Mutating an antibody Fv against a Lar family protein from Collinsella

The surface covered by this antibody Fv was a largely helical patch on a Lar family restriction alleviation protein from Collinsella. It ran from a short strand along a helix bearing acidic, hydrophobic and basic side chains, and on into the following loop. All structures and outcomes here were computed rather than measured, with each mutation judged by how favorable its predicted interface looked.

Target sequence: MDILPCPFCGNSDIEPSRYDVDMYDGTDGVTVYDVRMIMNCGDCNMHMIGPDGIADSIDDAEDTARILLIRQWNARWTPSDRGADELV

Starting design: VH: EVQLVESGGGLVQPGGSLRLSCAASGFTFSSSYMHWVRQAPGKGLEWVAYIYPSNSLTSYADSVKGRFTISADTSKNTAYLQMNSLRAEDTAVYYCARESDSPPAVLEYWGQGTLVTVSS VL: DIQMTQSPSSLSASVGDRVTITCRASQSVSLLLAWYQQKPGKAPKLLIYSATSLQSGVPSRFSGSRSGTDFTLTISSLQPEDFATYYCQQSFFDEWTFGQGTKVEIK

Folding the sequences together gives this model.
Amino acid sequence: MDILPCPFCGNSDIEPSRYDVDMYDGTDGVTVYDVRMIMNCGDCNMHMIGPDGIADSIDDAEDTARILLIRQWNARWTPSDRGADELV
Amino acid sequence: EVQLVESGGGLVQPGGSLRLSCAASGFTFSSSYMHWVRQAPGKGLEWVAYIYPSNSLTSYADSVKGRFTISADTSKNTAYLQMNSLRAEDTAVYYCARESDSPPAVLEYWGQGTLVTVSS
Amino acid sequence: DIQMTQSPSSLSASVGDRVTITCRASQSVSLLLAWYQQKPGKAPKLLIYSATSLQSGVPSRFSGSRSGTDFTLTISSLQPEDFATYYCQQSFFDEWTFGQGTKVEIK
């Protein structure tokens, strides 16, 4: 999945990184991992923390959280926000 | 309350064109992923495309790339599917669907569908 | 191209039976897998999201599980209203993919 440029400054040298990991026992006693990922723009210091990825494997939790963060980040990009008029 | 109403289905000859509409209400249209999913008679579901209306971020299934265009008009709360170069295998009921806010990346809300028949 | 392969294609079962439907992804989709129920003439209905989580309003007899790229939908005690076709669907990639469907018929 492509990562679109920072919606505020246009920086495209951006990668998700791990924000936090939480662990707890599930109802079956299996360890459950709760991972959140963060997108940081180094040029303008904008950041975005994505939705939780929850799984019984840290790699699966992270992979899920990473994809959801990229979708959330790309949804914030809008070329029409700077006064592009789509009305009559 | 979320409502999605598809329209524009009908009979069209192979090679023809048709434009489907999905009129949406009950949610913030510009910030909701909108999808088209089709189902050929007696067959399974096939995902077609999505759009994020505020920035026109799109994705297409390989089977429709270059022939179909998904679009959105945020002033009318309406998503569209422009279908060109239609083939017999495009015959299906076309559903409009909206992703849920939580959980993300699933189709919680569906319209009733509109039938497209591609036949000589 | 990712393929989602369901098995069986159809099954017949009695009210009260435990029913199990499987979906195999041709490559990892992590937990971004959902299950839908579709009755004849109706739009699909979301049952399970994130592979294992039950959607609000869905009866607790439905459950989902995952082992690697193998996903399972289970109906613990089949009811007459569960006669339907069931689909898995991945949303990990930009191009979404449904499985081919599993038709459940009540004997």

The prefixes H: and L: mark the antibody's heavy and light chains, and residues without a prefix belong to the target. Numbering is sequential along each chain and follows no antibody scheme. Each mutant was built on, and compared with, the best design so far, called the template.

In the starting model, the light chain covered the helix from Asp60 to Leu68, mainly through CDR-L1 and CDR-L3, while the framework residue L:Arg66 formed a salt bridge with Asp60. The heavy chain took over where H:Pro104 rested on Leu68, and covered Arg71, Asn74, Ala75 and the loop around Trp77.

The first mutant changed L:serine 30 to histidine. In CDR-L1, the serine had hydrogen-bonded to Thr64 and the backbone of Asp60. The mutant ranked about level with the template and was not kept. The histidine made a hydrogen bond to Asp60 and lay against Asp63, so it probably traded one set of contacts for another of similar worth.

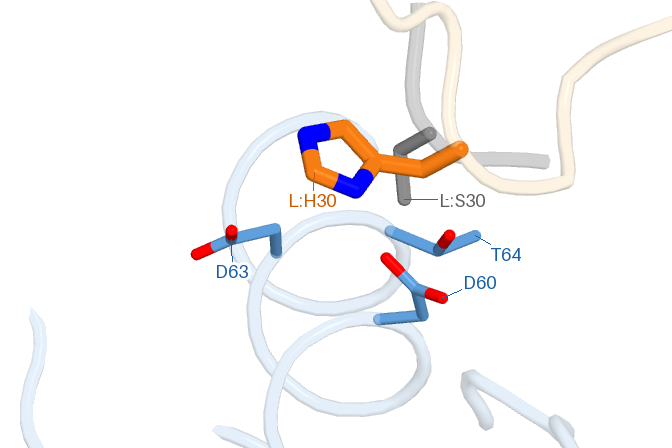
L:serine 30 to histidine, with the old side chain in gray, the new one in orange and target residues Asp60, Asp63 and Thr64 in blue. Throughout, dashed lines are the polar contacts of just the one model drawn; the discussion ignores those that don't recur across predictions.

In CDR-H2, H:asparagine 55 was changed to glutamate. The asparagine had hydrogen-bonded to the backbones of Asn74 and Trp77 and rested against Trp77 and Thr78. This mutant ranked far lower, and the glutamate could not be placed reliably. An asparagine amide can donate hydrogen bonds to backbone carbonyls, whereas a charged carboxylate cannot, which may explain the loss.

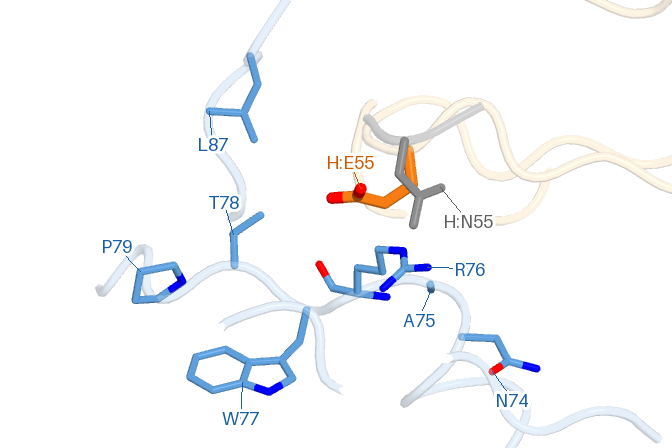
H:asparagine 55 to glutamate, beside the target stretch from Asn74 to Pro79.

The next mutation, L:leucine 32 to arginine, replaced a CDR-L1 side chain that lay across Thr64, Ile67 and Leu68. It ranked far below the template. The model gave no dependable arrangement, but a charge would presumably be costly to bury against this mostly nonpolar face of the helix.

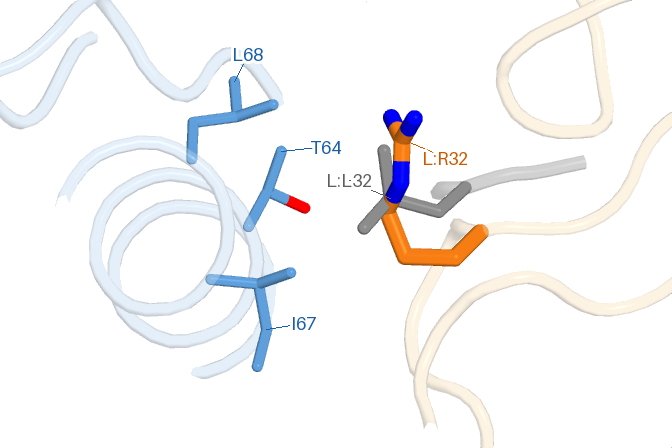
L:leucine 32 to arginine, with target residues Thr64, Ile67 and Leu68.

In CDR-H3, H:glutamate 99 was changed to isoleucine. The glutamate had formed a salt bridge with Arg71. The mutant ranked lower, and its contacts were uncertain. A hydrocarbon side chain cannot balance an arginine's charge, so loss of that pairing was the likely cause.

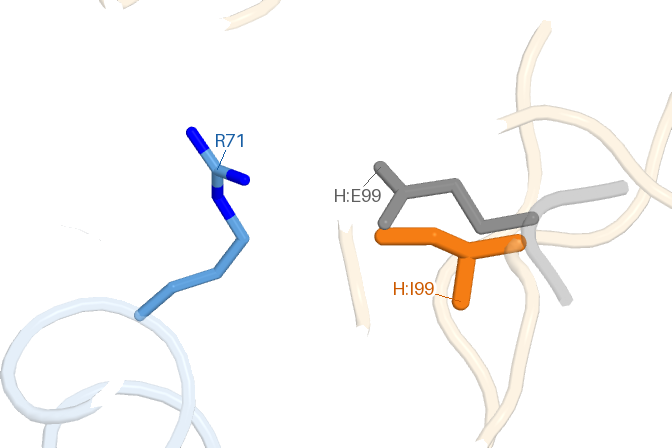
H:glutamate 99 to isoleucine, with target residue Arg71.

Another mutant changed H:asparagine 55 to isoleucine, at the position that hydrogen-bonded to the backbones of Asn74 and Trp77. A lower rank followed, with no trustworthy placement of the new residue. Isoleucine is close to asparagine in size but has no polar group on its side chain, suggesting that filling the space was not enough.

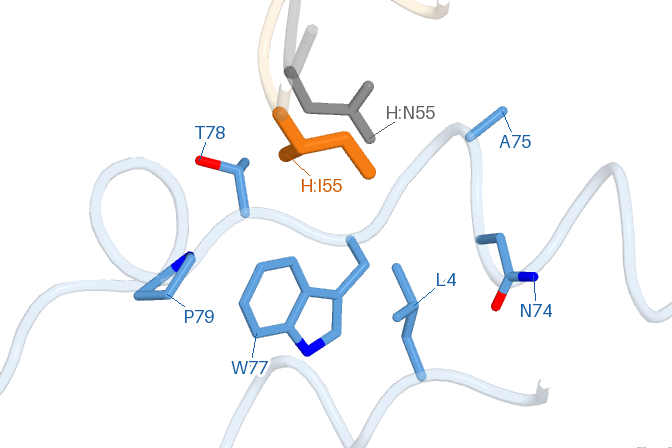
H:asparagine 55 to isoleucine, with target residues including Leu4, Asn74, Trp77 and Thr78.

Two mutations then came together, H:tyrosine 33 to phenylalanine in CDR-H1 and L:tryptophan 96 to valine in CDR-L3. The tyrosine had leaned on Arg71 and hydrogen-bonded to its backbone, while the tryptophan only grazed the same arginine. The pair ranked far lower and left the geometry unresolved. Losing the hydroxyl may have mattered, as may losing a large ring that could have supported the neighboring loops, but the two effects could not be separated.

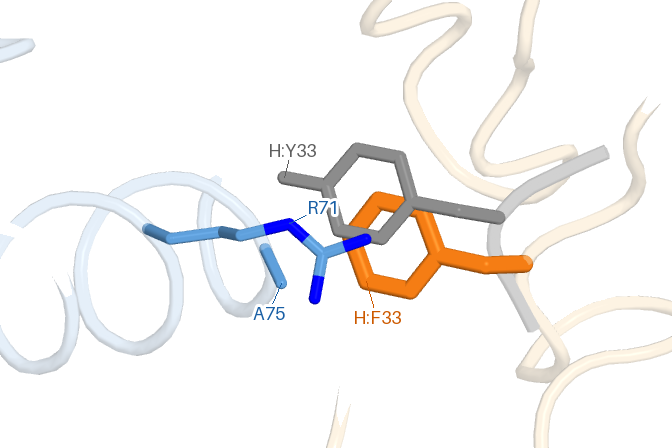
H:tyrosine 33 to phenylalanine, with target residues Arg71 and Ala75.

Changing H:asparagine 55 to tyrosine put an aromatic ring where the amide had met the backbones of Asn74 and Trp77. The result ranked far lower, without a reliable model of its contacts. Tyrosine can donate a hydrogen bond, but from much farther out. Taken with glutamate and isoleucine, it suggested that this site needed a donor on a short side chain.

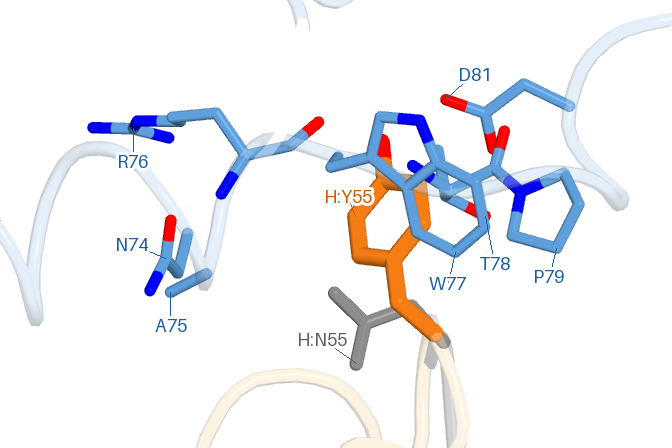
H:asparagine 55 to tyrosine, overlaid on the template's pose, with target residues Asn74 to Pro79 and Asp81.

The following mutant combined H:leucine 57 to serine in CDR-H2 with L:aspartate 94 to methionine in CDR-L3. The leucine had touched Asn74, and the aspartate Met1. Together they ranked far lower, so the starting design remained the template. Neither new side chain could be located with confidence. Serine may have been too small to cover Asn74, though the methionine could equally have been responsible.

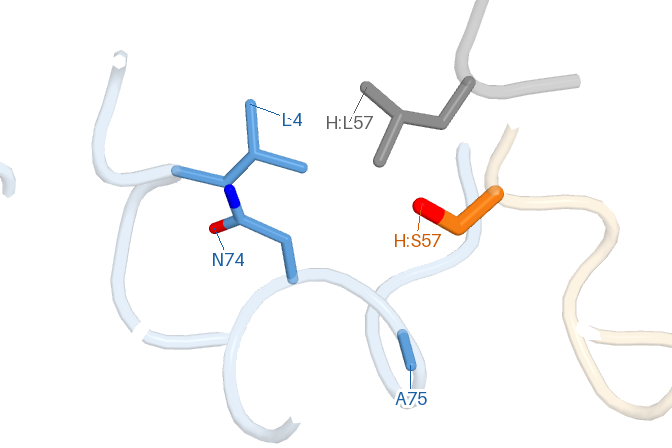
H:leucine 57 to serine, with target residues Leu4, Asn74 and Ala75.

Next, L:leucine 32 was changed to phenylalanine, at the position facing Thr64, Ile67 and Leu68. This mutant ranked higher and became the template. The ring lay against Thr64 and Ile67, and its broad nonpolar surface plausibly suited that part of the helix. Elsewhere, L:Asp94 gained a hydrogen bond to the backbone of Asp2, while coming close to that residue's like charge. The hydrogen bonds from H:Tyr33 to the Arg71 backbone and from the L:Leu31 backbone to Thr64 disappeared, so the contacts alone did not fully explain the gain.

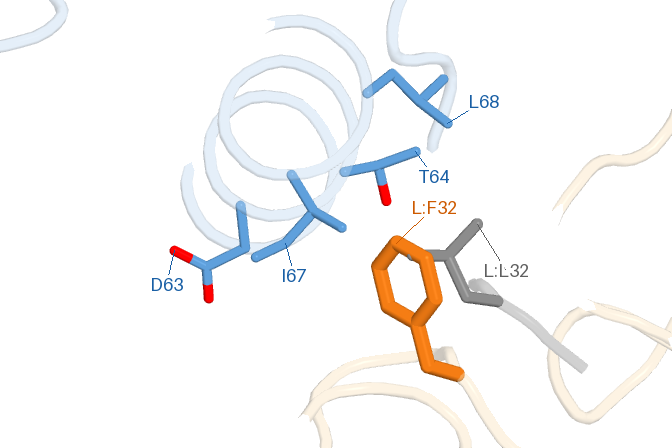
L:leucine 32 to phenylalanine, with target residues Asp63, Thr64, Ile67 and Leu68.

On this template, H:tyrosine 52 was changed to asparagine in CDR-H2, where the ring had covered Ala75. The mutant ranked far lower, and its pose was uncertain. Alanine's small side chain leaves room for a ring to lie close to the helix, and a short polar residue probably could not supply the same cover.

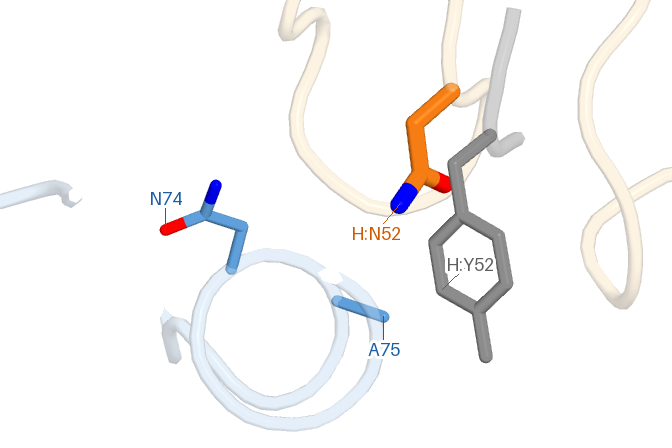
H:tyrosine 52 to asparagine, with target residues Asn74 and Ala75.

A double mutant paired H:serine 31 to leucine in CDR-H1 with H:alanine 105 to asparagine in CDR-H3. The serine had made no consistent contact with the target, and the alanine only brushed Arg71. The ranking hardly moved, and neither mutation was carried forward. H:Leu31 likewise found no lasting partner, while H:Asn105 pressed against Arg71 and hydrogen-bonded to it. That bond may only have repaid the cost of taking an amide out of water.

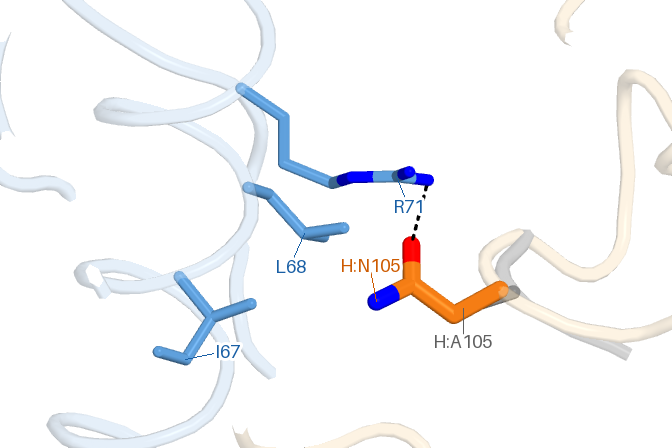
H:alanine 105 to asparagine, with target residues Ile67, Leu68 and Arg71.

Then L:phenylalanine 32 was changed to lysine, replacing the ring that rested on Thor64 and Ile67. This one ranked far below the template and gave no dependable contacts. As with arginine, the likely problem was a positive charge on a patch suited to nonpolar side chains.

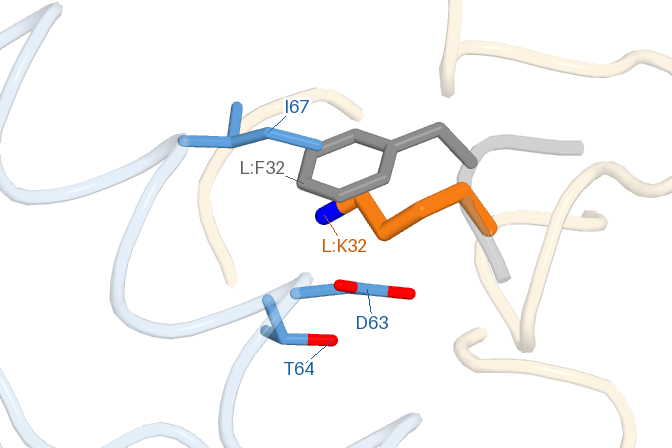
L:phenylalanine 32 to lysine, with target residues Asp63, Thr64 and Ile67.

In CDR-L3, changing L:phenylalanine 92 to tyrosine added a hydroxyl to a ring that touched Ile67. The mutant ranked higher and took over as the template, with L:Phe32 retained. The tyrosine kept the Ile67 contact, reached Asp63 and hydrogen-bonded to it, and H:Ala105 settled against Arg71. The position bordered both nonpolar and acidic surface, which probably suited a ring with a polar tip.

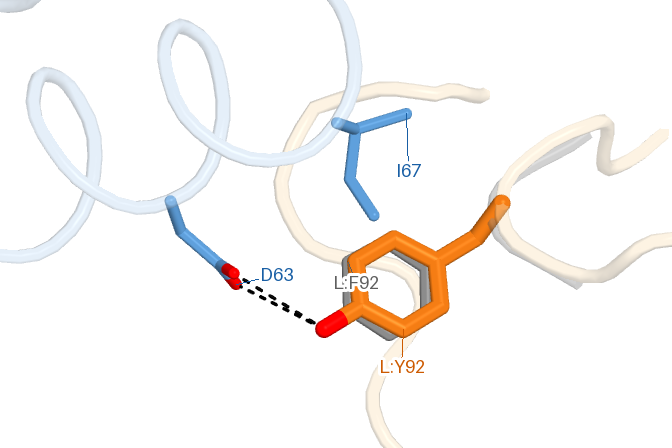
L:phenylalanine 92 to tyrosine, with target residues Asp63 and Ile67.

The mutation of H:proline 103 to isoleucine altered a CDR-H3 residue with no persistent target contact. It left the rank essentially unchanged, and the proline stayed. The isoleucine did not engage the target either, which probably explained the indifference. H:Ala105 lost its packing against Arg71, suggesting that this contact counted for little.

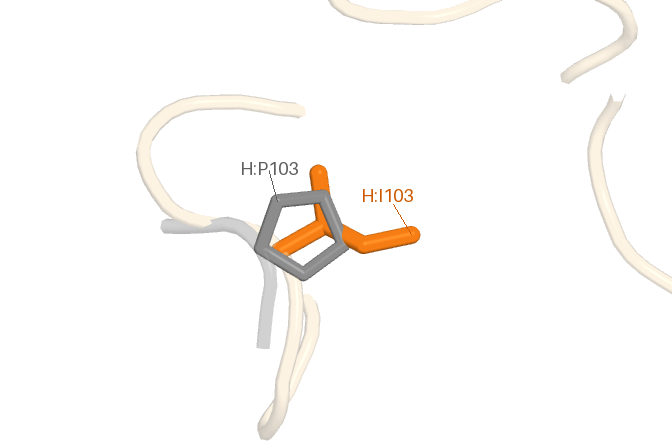
H:proline 103 to isoleucine, with no target residue near enough to be drawn.

Another pair joined L:serine 30 to isoleucine with L:tyrosine 92 to isoleucine. In the template, the serine now rested against Asp63, while the tyrosine touched Asp63 and Ile67 and hydrogen-bonded to the aspartate. The double mutant ranked higher, and both mutations entered the template. L:Ile30 lay against Asp60 and Asp63, L:Ile92 kept only the Ile67 contact, and neighboring L:Phe93 also came onto Ile67. L:Asp94 was no longer close to the like charge of Asp2, and H:Ala105 lost its packing on Arg71. Added nonpolar cover of the helix and less repulsion may have outweighed the lost hydrogen bond, but neither mutation could be credited alone.

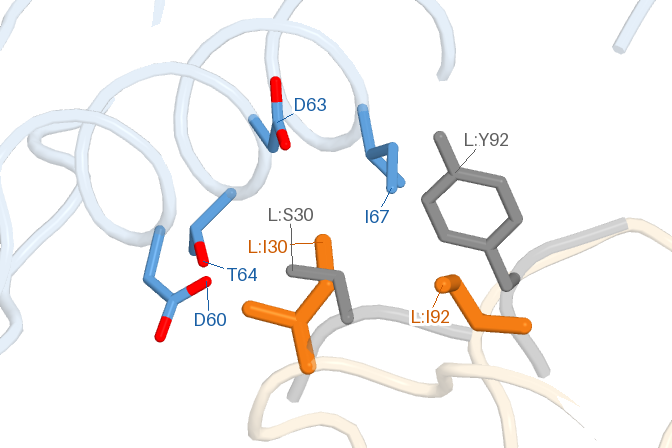
L:serine 30 to isoleucine and L:tyrosine 92 to isoleucine, with target residues Asp60, Asp63, Thr64 and Ile67.

A further mutant combined H:tyrosine 33 to glutamine with L:phenylalanine 32 to threonine. The tyrosine had lain against Arg71, and in this template the phenylalanine spanned Thr64, Ile67 and Leu68. The combination ranked far lower and was dropped. Its structure was too uncertain to read. Exchanging both rings for smaller polar groups probably removed packing along the helix, although the share of each was unknown.

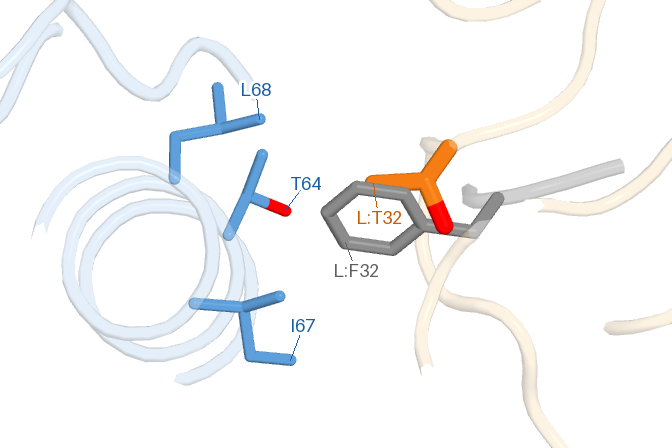
L:phenylalanine 32 to threonine, with target residues Thr64, Ile67 and Leu68.

The best design overall carried L:serine 30 to isoleucine, L:leucine 32 to phenylalanine and L:phenylalanine 92 to isoleucine, with the heavy chain unchanged. It ranked far higher than the starting design, and its interface was predicted with moderate confidence.

Final design: VH: EVQLVESGGGLVQPGGSLRLSCAASGFTFSSSYMHWVRQAPGKGLEWVAYIYPSNSLTSYADSVKGRFTISADTSKNTAYLQMNSLRAEDTAVYYCARESDSPPAVLEYWGQGTLVTVSS VL: DIQMTQSPSSLSASVGDRVTITCRASQSVILFLAWYQQKPGKAPKLLIYSATSLQSGVPSRFSGSRSGTDFTLTISSLQPEDFATYYCQQSIFDEWTFGQGTKVEIK

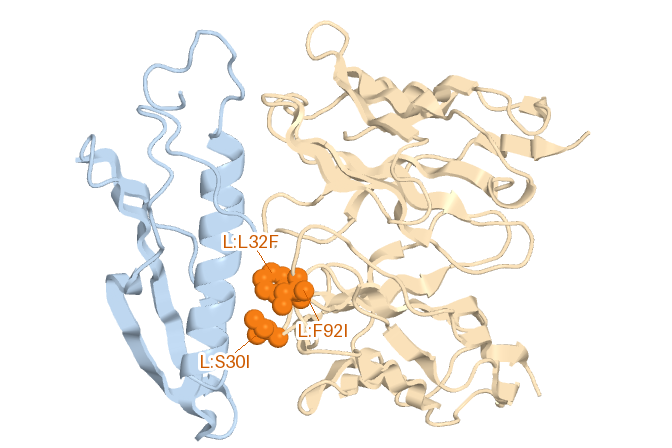
The whole final complex, with the target in pale blue, the antibody in pale orange and the side chains that differ from the start as orange spheres.

Against this target, the predictions favored nonpolar cover of the helix around Thr64, Ile67 and Leu68. L:Phe32 did best among the residues tried at its position, flanked by L:Ile30 and L:Ile92 as a pair and by L:Phe93. L:Tyr92, reaching Asp63, was also preferred to the original phenylalanine. The favored models paired the target's charges with opposite ones, H:Glu99 with Arg71 and L:Arg66 with Asp60, though L:Arg66 was never varied. At the end of the helix they favored a short hydrogen-bond donor, H:Asn55, for the target backbone, and an aromatic ring, H:Tyr52, over Ala75. H:Tyr33 and H:Leu57 also seemed worth keeping, on the weaker evidence of double mutants. The predictions argued against placing a positive charge on the nonpolar patch, removing the acid beside Arg71, replacing the asparagine's amide, or shrinking contact rings to small polar residues, and they showed no clear reward for adding hydrophobic side chains that did not reach the target.